# A Helical Minibinder on a MarR-Family Regulator: A Study in Interface Chemistry

## The two partners and the site

The target is a transcriptional regulator of the MarR family from Deinococcus, and the sequence shown may be one domain of it. Proteins of this family typically bind DNA and control the expression of genes.

Target sequence: MSPTDPEELALRLGQAIKAMHRLVSGGVMRNMQDEKQEQELSFSQVAALHQLRDCEMTVTALAERTSLSLPAASHLAERLVRRGLIGRTENPGNRREKLLTLTDLGRAHLARMDTAFSDTYVALFARVSPELLASTEANLRALVQELTSRPAGEPLPAVPETP

The binder is a minibinder of 66 residues: a short strand-and-loop segment at the N-terminus, followed by three helices.

Starting binder sequence: MFSLAYILLDDPELEFFKKNPKKAKEFVKELVKAQKPKSEEEAEEEEEFLSSQLRQAIRELEERRR

A model of the two together, with the target as the first chain:
């Protein structure tokens, strides 16, 4: 085996990971084009629900987190309220702005989208040999283990250097 | 869930769209069309969202190249 430059190996691995990520992303896009359900969510609606899963927030904060204008975020929020996926509650810290919250129905919709994401992996890998899948999983697990086993206080590289 | 920037494009594709803004606009419109929006208003608002995500990804590319 040729002694290959570790930096070159890392760059090639990074490109392989990016290529795999792009294939997965394409599968997610195709699943969103599936018309079998009347209440399919758009990308912006899914993004909004994901933000609200982590914490309650005002429409102003939602606009910032989704990179929408305030009017567009307000329309998005109103559509989600009308569908029962989010709700509004009083904001004890600011009576001028209500807090948007995720409802149980909204949580159920996110769970369905998470299942669709997992189904993308199943479909993507459906015709790949089990042997290749198993060896790839083992190598990825080993890499994750090495990267997460770094001593506390030793930072990961902050930014890749670019020539 | 992933950032949309991670879902859609790699660095060569972002560079292409940075240099070809008309193609970037067409790409975003195709993504919106594939979601089959229920109204022109929904299509326009989704286009705004996806355009802002693309611009953010391009800005992040430029910052990495410094």
């Amino acid at each position: 085996m040729s002694p290959t430059d570790p930096e070159e190996l890392a760059l090639r691995l990074g490109q392989a990971i990016k290529a795999m990520h792009r294939l997965v992303s394409g599968g997610v896009m195709r699943n969103m084009q599936d018309e079998k359900q009347e209440q399919e969510l758009s990308f912006s609606q899914v993004a909004a629900l994901h933000q609200l899963r982590d914490c309650e927030m005002t429409v102003t904060a939602l606009a910032e987190r989704t990179s929408l204008s305030l009017p567009a975020a307000s329309h998005l929020a109103e559509r989600l309220v009308r569908r029962g996926l989010i709700g509004r509650t009083e904001n004890p810290g600011n009576r001028r702005e209500k807090l948007l919250t995720l409802t149980d129905l909204g949580r159920a919709h996110l769970a369905r989208m998470d299942t669709a994401f997992s189904d993308t992996y199943v479909a993507l890998f459906a015709r790949v040999s089990p042997e290749l899948l198993a060896s790839t999983e083992a190598n990825l697990r080993a890499l994750v283990q090495e990267l997460t086993s770094r001593p506390a206080g030793e930072p990961l590289p902050a930014v890749p250097e670019t020539p | 869930m992933f950032s949309l920037a991670y879902i859609l494009l790699d660095d060569p594709e972002l560079e292409f769209f940075k240099k070809n803004p008309k193609k970037a606009k067409e790409f975003v419109k195709e993504l919106v069309k594939a979601q089959k929006p229920k109204s022109e208003e929904e299509a326009e608002e989704e286009e705004e969202f996806l355009s802002s995500q693309l611009r953010q990804a391009i800005r992040e590319l430029e910052e990495r190249r410094r």

The structures and the changes in binding described here are both computed by models; neither has been measured.

The target's site combines a greasy patch (M29, M32, F43, V46, A47), a polar loop (S42, S44, S67, S69) and a helix that presents A72, H75, L76 and R79. In the starting model, binder helix 3 does most of the work. Its F49 sits among target residues F43, A47, T66 and L68, its E46 hydrogen-bonds to S42 and S44, and its E42 and E45 form salt bridges with R79. From helix 2, Q35 reaches F43, and the N-terminal segment lies along the other side of the site.

## Y6, Q35 and the start of helix 3's acidic face

The first step combines Y6W, in the N-terminal loop, with Q35G, on helix 2. Carrying Y6W and Q35G, the binder is predicted to bind worse than the best design so far, which here is the starting design. Y6 had made a hydrogen bond to target H21 through its backbone, while the side chain of Q35 lay against S42 and F43 and hydrogen-bonded to the backbone of F43. Both sets of contacts disappear, and the pose shifts. Glycine has no side chain to replace what Q35 offered, which probably contributes. The starting design is kept.

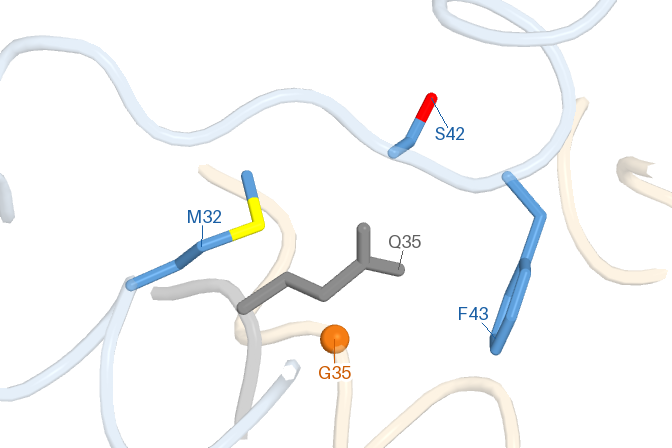
Close-up of Q35G, with the old side chain in gray, the new one in orange and target residues M32, S42 and F43 in blue. Each close-up shows one of several predicted models, with close polar atoms joined by dashes; a bond that most other predictions lack is treated as absent in the text.

The next step pairs Y6P with E45K on helix 3. With Y6P and E45K, the predicted affinity of the binder for the target falls steeply, and neither mutation is kept. E45 had touched and hydrogen-bonded to target H75 and formed a salt bridge with R79. The model gives no reliable placement for the variant, so its new contacts cannot be read. A likely factor is charge: lysine brings a positive group towards the positive R79.

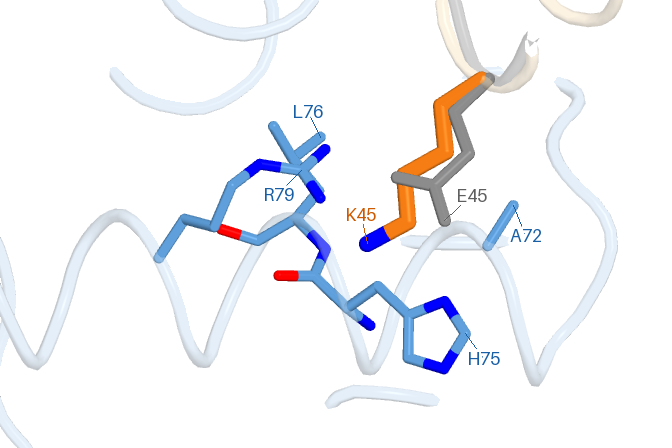
Close-up of E45K, with the variant laid onto the earlier design's pose, near target residues A72, H75, L76 and R79.

Position 45 changes again in the following step, now to glutamine, together with L4V in the first strand. It is binding to the target that is assessed for the L4V and E45Q variant; it is predicted to bind less strongly than the best design so far, which stays in place. V4 still rests on target F43, as L4 did. Q45 hydrogen-bonds to S44 and R79 and touches L76, but the contacts with H75 and the salt bridge are gone. Glutamine is polar without being charged, so it may offer neither an ion pair nor a good greasy surface.

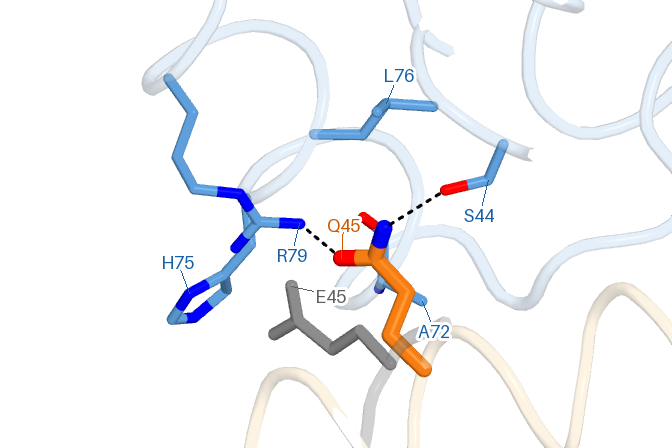
Close-up of E45Q beside target residues S44, A72, H75, L76 and R79.

Another step tries methionine at position 45, along with F2L in the first strand and D11E in helix 1. F2L, D11E and E45M vs. the best design so far (predicted binding): advantage to the best design so far, which is retained. F2 and D11 had no lasting contact with the target, whereas E45 had its bonds to H75 and R79. The variant's pose is too uncertain to show what M45 does, so the contacts leave the result unexplained.

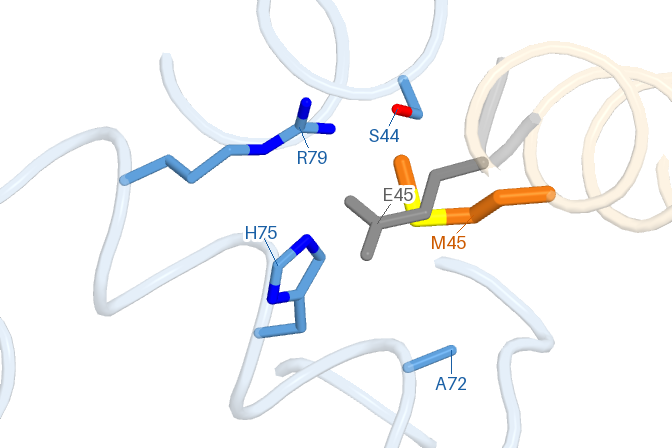
Close-up of E45M beside target residues S44, A72, H75 and R79.

## Charges at positions 10, 42 and 48

This step joins M1Q at the N-terminus, D10A in the loop before helix 1 and E42K on helix 3. Carrying M1Q, D10A and E42K, the binder is predicted to bind far worse than the best design so far, and all three are dropped. M1 had no lasting contact, D10 lay against target K18, and E42 held R79 in a salt bridge. The variant cannot be placed with confidence. Putting a lysine where an acid had faced R79 plausibly causes repulsion, though the three mutations are not separated.

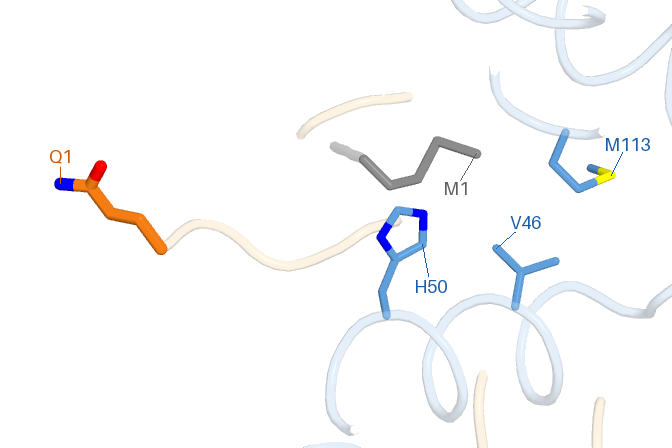
Close-up of M1Q, with the variant laid onto the earlier design's pose, near target residues V46, H50 and M113.

E48K, further along helix 3, is tested next with D11Q and Q56L. With D11Q, E48K and Q56L, the affinity is predicted to drop by a large margin, and the starting design remains the best so far. D11 and Q56 had no lasting contact with the target. E48 had rested on L68 and hydrogen-bonded to S69, both to its side chain and to its backbone. No trustworthy pose shows what replaces these bonds. Lysine reverses the charge at a position where an acid had been bonded to S69, which may matter.

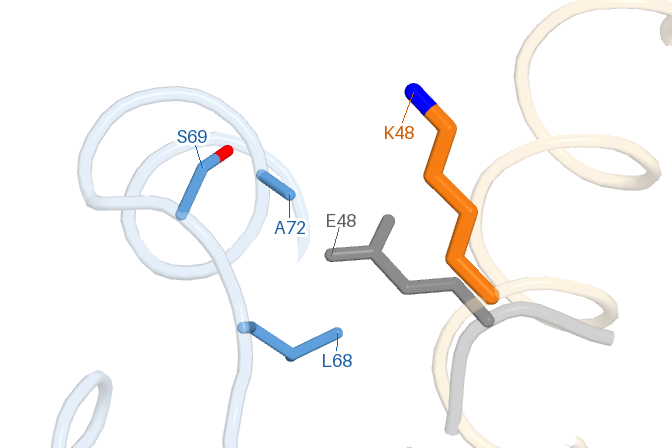
Close-up of E48K beside target residues L68, S69 and A72.

## The A72, H75 and R79 face

E45V now stands alone. It is binding to the target that is assessed for the E45V variant; it is predicted to bind more strongly than the best design so far, and it becomes the new best. V45 gives up the hydrogen bond to H75 and the salt bridge with R79, and lies against target A72 instead. The pose shifts, bringing E46 against S42 and S44, while the backbone of I7 loses a hydrogen bond to S25. A compact, greasy side chain probably suits the small, greasy A72 better than a charged one does.

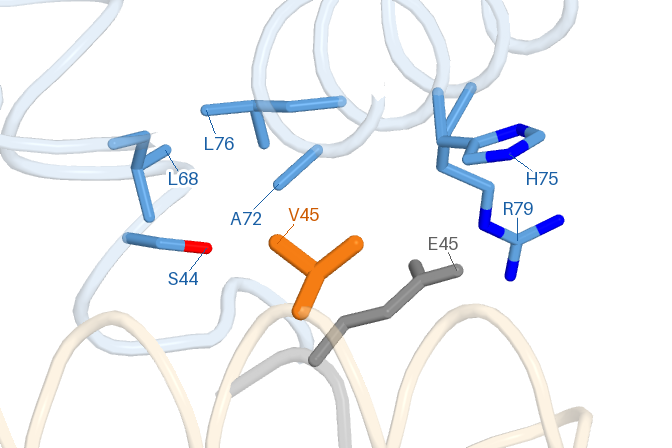
Close-up of E45V beside target residues S44, L68, A72, H75, L76 and R79.

From this design, the next step combines Q35Y with V45Q. Q35Y and V45Q vs. the best design so far (predicted binding): a large advantage to the best design so far, which keeps both Q35 and V45. Y35 touches target M29 and F43 but loses Q35's hydrogen bond to the backbone of F43. Q45 trades its contact with A72 for a hydrogen bond to H75. The pose also shifts: D10 and E13 gain salt bridges with K18, while E42 loses its own with R79 and E48 loses contacts with L68 and S69. The gains on one side may not repay the losses along helix 3.

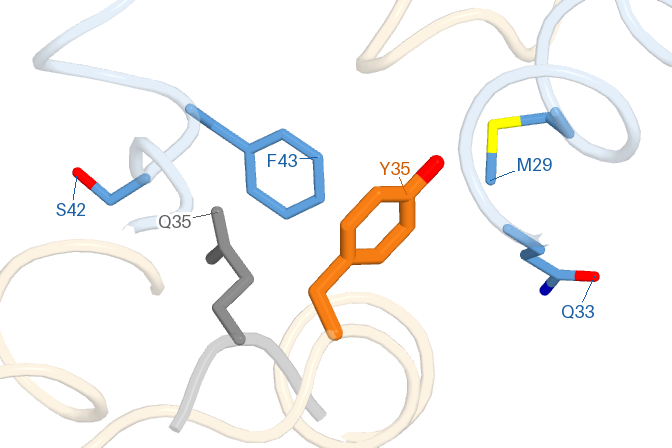
Close-up of Q35Y beside target residues M29, Q33, S42 and F43.

The following step shortens an acid with E42D and adds M1S. Carrying M1S and E42D, the binder is predicted to bind better than the best design so far, so both mutations are carried forward. S1 gives up only a faint brush with target H50. D42 keeps the salt bridge with R79 and adds a hydrogen bond to H75, and V45 now also reaches H75. Aspartate keeps the negative charge on a shorter side chain, which may fit better here, although M1S is not tested apart from it.

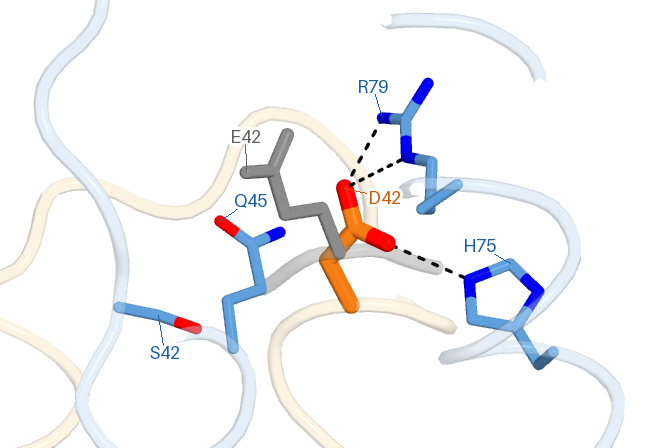
Close-up of E42D beside target residues S42, Q45, H75 and R79.

## The turn into helix 3

K38E, in the loop before helix 3, arrives with E41Y, on the helix's first turns. With K38E and E41Y, the predicted affinity stays about where it was, and the mutations are not adopted. K38 had only grazed target R79; E38 forms a salt bridge with it. Y41 lies against H75 just as E41 did, and D42 now touches H75 too. Since D42 already pairs with R79, a second acid may add little.

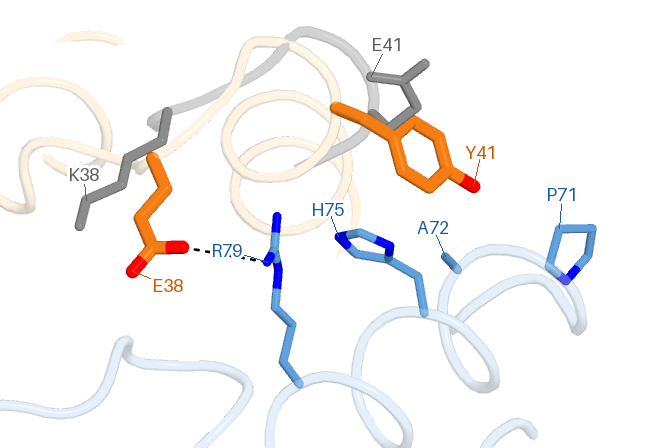
Close-up of E41Y and K38E beside target residues P71, A72, H75 and R79.

K38E returns in the next step, this time with L31K on helix 2. It is binding to the target that is assessed for the L31K and K38E variant; it is predicted to bind about as strongly as the best design so far, which is left unchanged. Position 31 has no lasting contact before or after. E38 forms salt bridges with target R79 and R83, yet these extra charge pairs bring no visible gain, perhaps because they lie near the edge, where water competes.

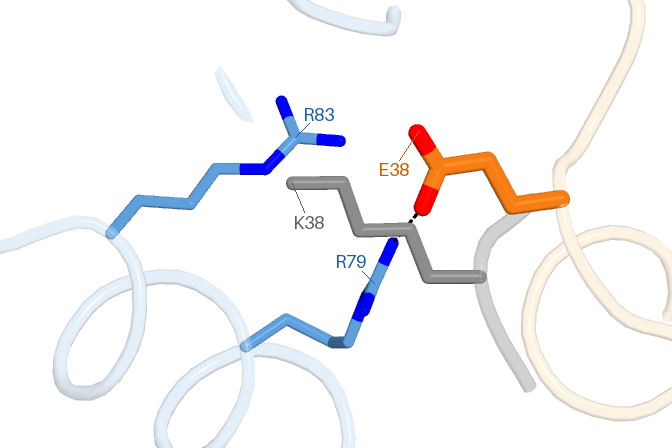
Close-up of K38E beside target residues R79 and R83.

## The greasy patch around F43

Y6D, L50E and Q53F are introduced together. Y6D, L50E and Q53F vs. the best design so far (predicted binding): a large advantage to the best design so far, and none of the three is kept. In that design Y6 lies against target V28, M29 and F43, L50 also touches F43, and Q53 only skims T66. The variant has no dependable pose. Two of the mutations place negative charge where greasy contacts had been, a plausible reason for the loss.

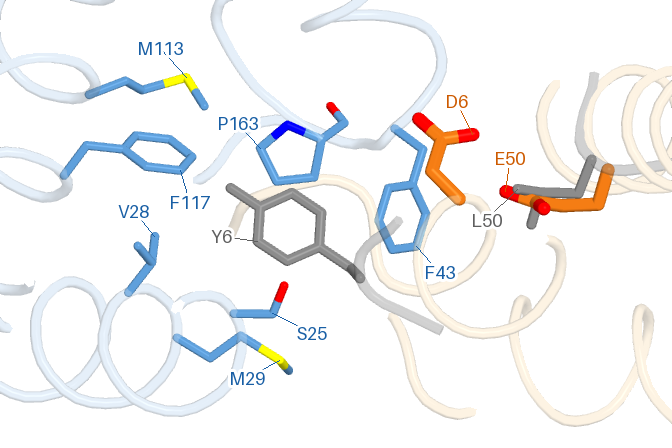
Close-up of Y6D and L50E, with the variant laid onto the earlier design's pose, near target residues S25, V28, M29, F43, M113, F117 and P163.

L31K is then tried by itself. Carrying L31K, the binder is predicted to bind much like the best design so far, and L31 stays. Neither side chain has a lasting contact with the target, which is consistent with the small effect.

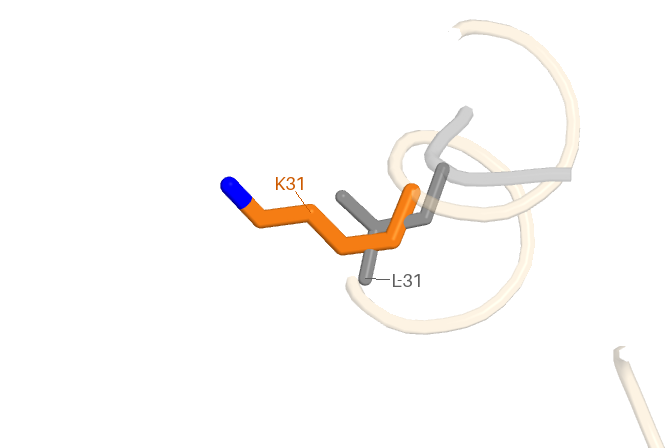
Close-up of L31K, where no target residue is close enough to be drawn.

## Helix 1 and its neighbors

P12E, at the start of helix 1, is the only mutation in this step. With P12E, the affinity is predicted to stay about level, and P12 is retained. E12 gains a salt bridge with target K18. The pose shifts as well: the backbone of I7 regains a hydrogen bond to S25 and L8 touches M29, but Y6 loses M29 and F43, and I7 loses F43. The new contacts and the lost greasy ones may roughly cancel.

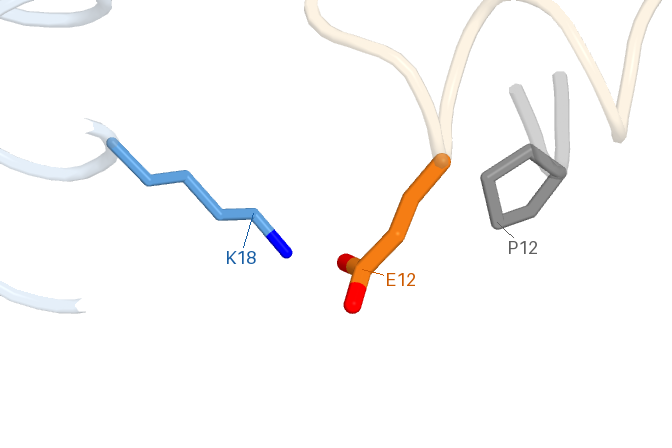
Close-up of P12E beside target residue K18.

The next step returns to helix 3 with D42F alone. It is binding to the target that is assessed for the D42F variant; it is predicted to bind far less strongly than the best design so far, which keeps D42. F42 lies against target S42 and R79, and F2 gains contacts with V46 and H50. However, the hydrogen bond to H75 and the salt bridge with R79 are gone. An uncharged ring cannot replace the acid's pairing with R79, which probably outweighs the added contact.

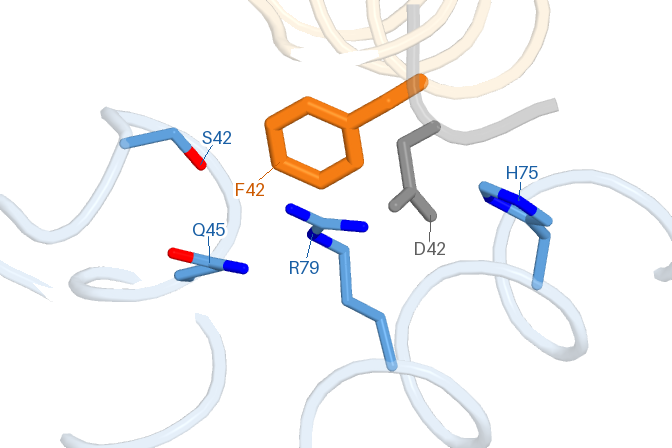
Close-up of D42F beside target residues S42, Q45, H75 and R79.

E13R, on helix 1, follows. E13R vs. the best design so far (predicted binding): close to a tie, and E13 stays. Neither side chain has a lasting contact with the target. The pose moves, so that K38 pairs with target E40 while Y6 and I7 lose contacts with the greasy patch. The contacts do not clearly explain why the balance comes out level.

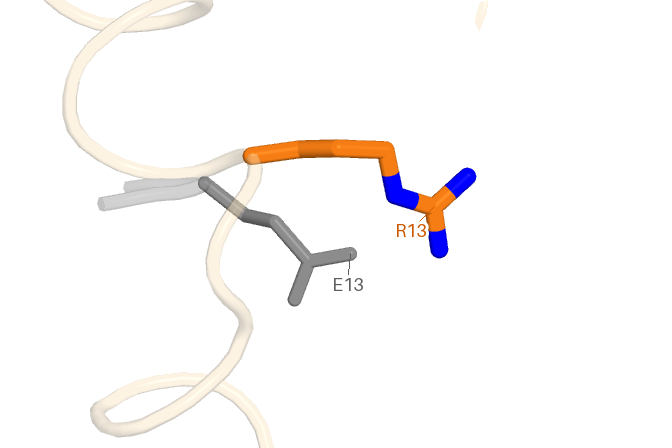
Close-up of E13R, with the old binder laid onto the new pose, where no target residue is close enough to be drawn.

L31K, K38E and E41Y are next combined. Carrying all three, the binder is predicted to bind much like the best design so far, which is unchanged. K31 just grazes target F43, E38 again pairs with R79, and Y41 again rests on H75. As with the smaller combinations, new contacts at these positions bring no clear benefit.

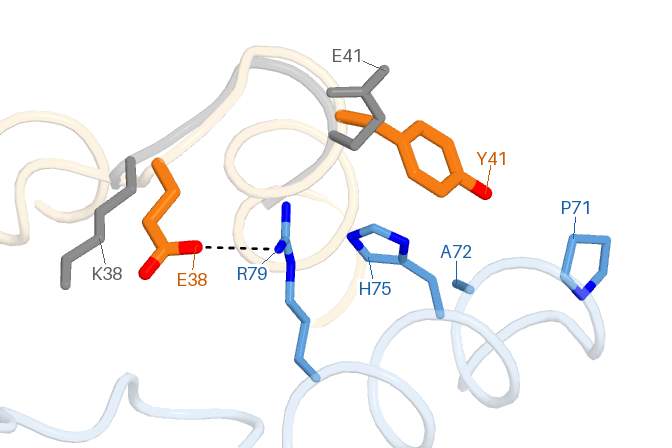
Close-up of E41Y and K38E beside target residues P71, A72, H75 and R79.

L4V, P12E and L31K make up another combined step. With L4V, P12E and L31K, the predicted affinity of the binder for the target rises, and all three are carried forward. V4 grazes target F43, K31 lies against F43, and E12 has no lasting contact. Nearby, A5 reaches F43 and Y6 gains M32 and Q33, while Y6 loses F43 and L8 loses H21. P12E and L31K each made little difference alone, so the gain may come from L4V or from the combination; the contacts do not settle which.

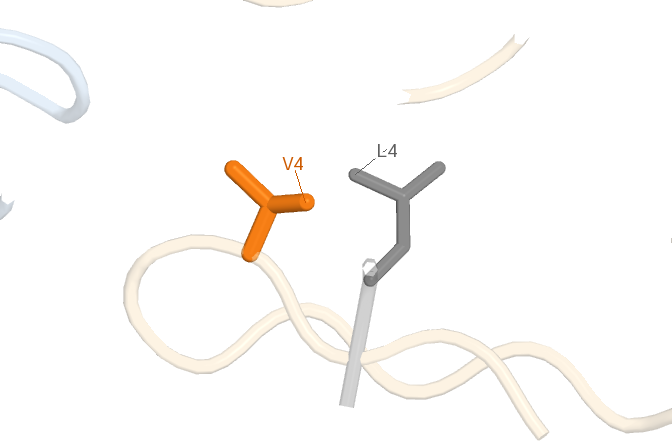
Close-up of L4V, where no target residue is close enough to be drawn.

This last variant is the best design overall, and it is predicted to bind far better than the starting design. It carries M1S, L4V, P12E, L31K, E42D and E45V.

Final binder sequence: SFSVAYILLDDEELEFFKKNPKKAKEFVKEKVKAQKPKSEEDAEVEEEFLSSQLRQAIRELEERRR

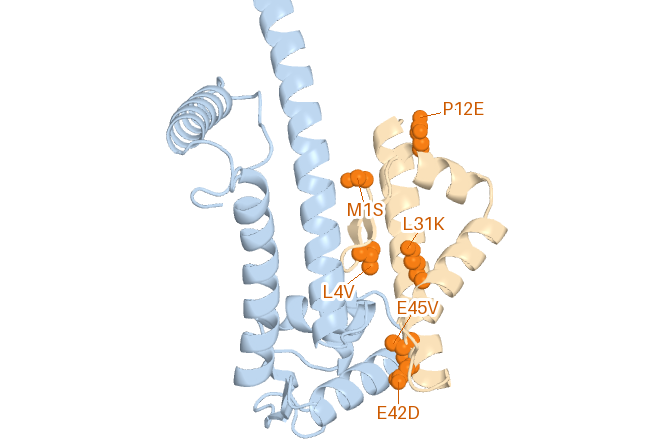
The whole final complex, with the target in pale blue, the binder in pale orange and the side chains that differ from the start as orange spheres.

## What this target wants from a binder

The predictions favor a helix whose side chains change character along its length. Opposite target R79 and H75, they favor a short acid at position 42. Phenylalanine alone there is predicted to be very costly, and lysine is also unfavorable, though it was tested with other changes. One turn on, facing A72 and H75, they favor a compact greasy residue: valine at 45 improves the prediction by itself, while lysine, glutamine and methionine all fare worse in company with other mutations.

Further along, E46 bonds to S42 and S44, E48 bonds to S69, and F49 fills the space between F43, A47, T66 and L68. These are best kept, although only E48 was varied, and never alone. L50, against F43, should probably stay greasy.

On the other side of the site, the predictions favor tyrosine at position 6, which in the final model sits among M29, M32, V46 and M113 and hydrogen-bonds to H50. Tryptophan, proline and aspartate all do worse there, each alongside other changes. Q35 seems to earn its place with a polar side chain that can bond to the backbone of F43; glycine and tyrosine both accompany losses.

What to avoid, on these predictions, is positive charge facing R79, negative charge against the greasy patch around F43, and the assumption that every new salt bridge helps. Acids at positions 12 and 38 gain such bridges with little predicted benefit, so the rim is better treated as tolerant ground than as a source of affinity.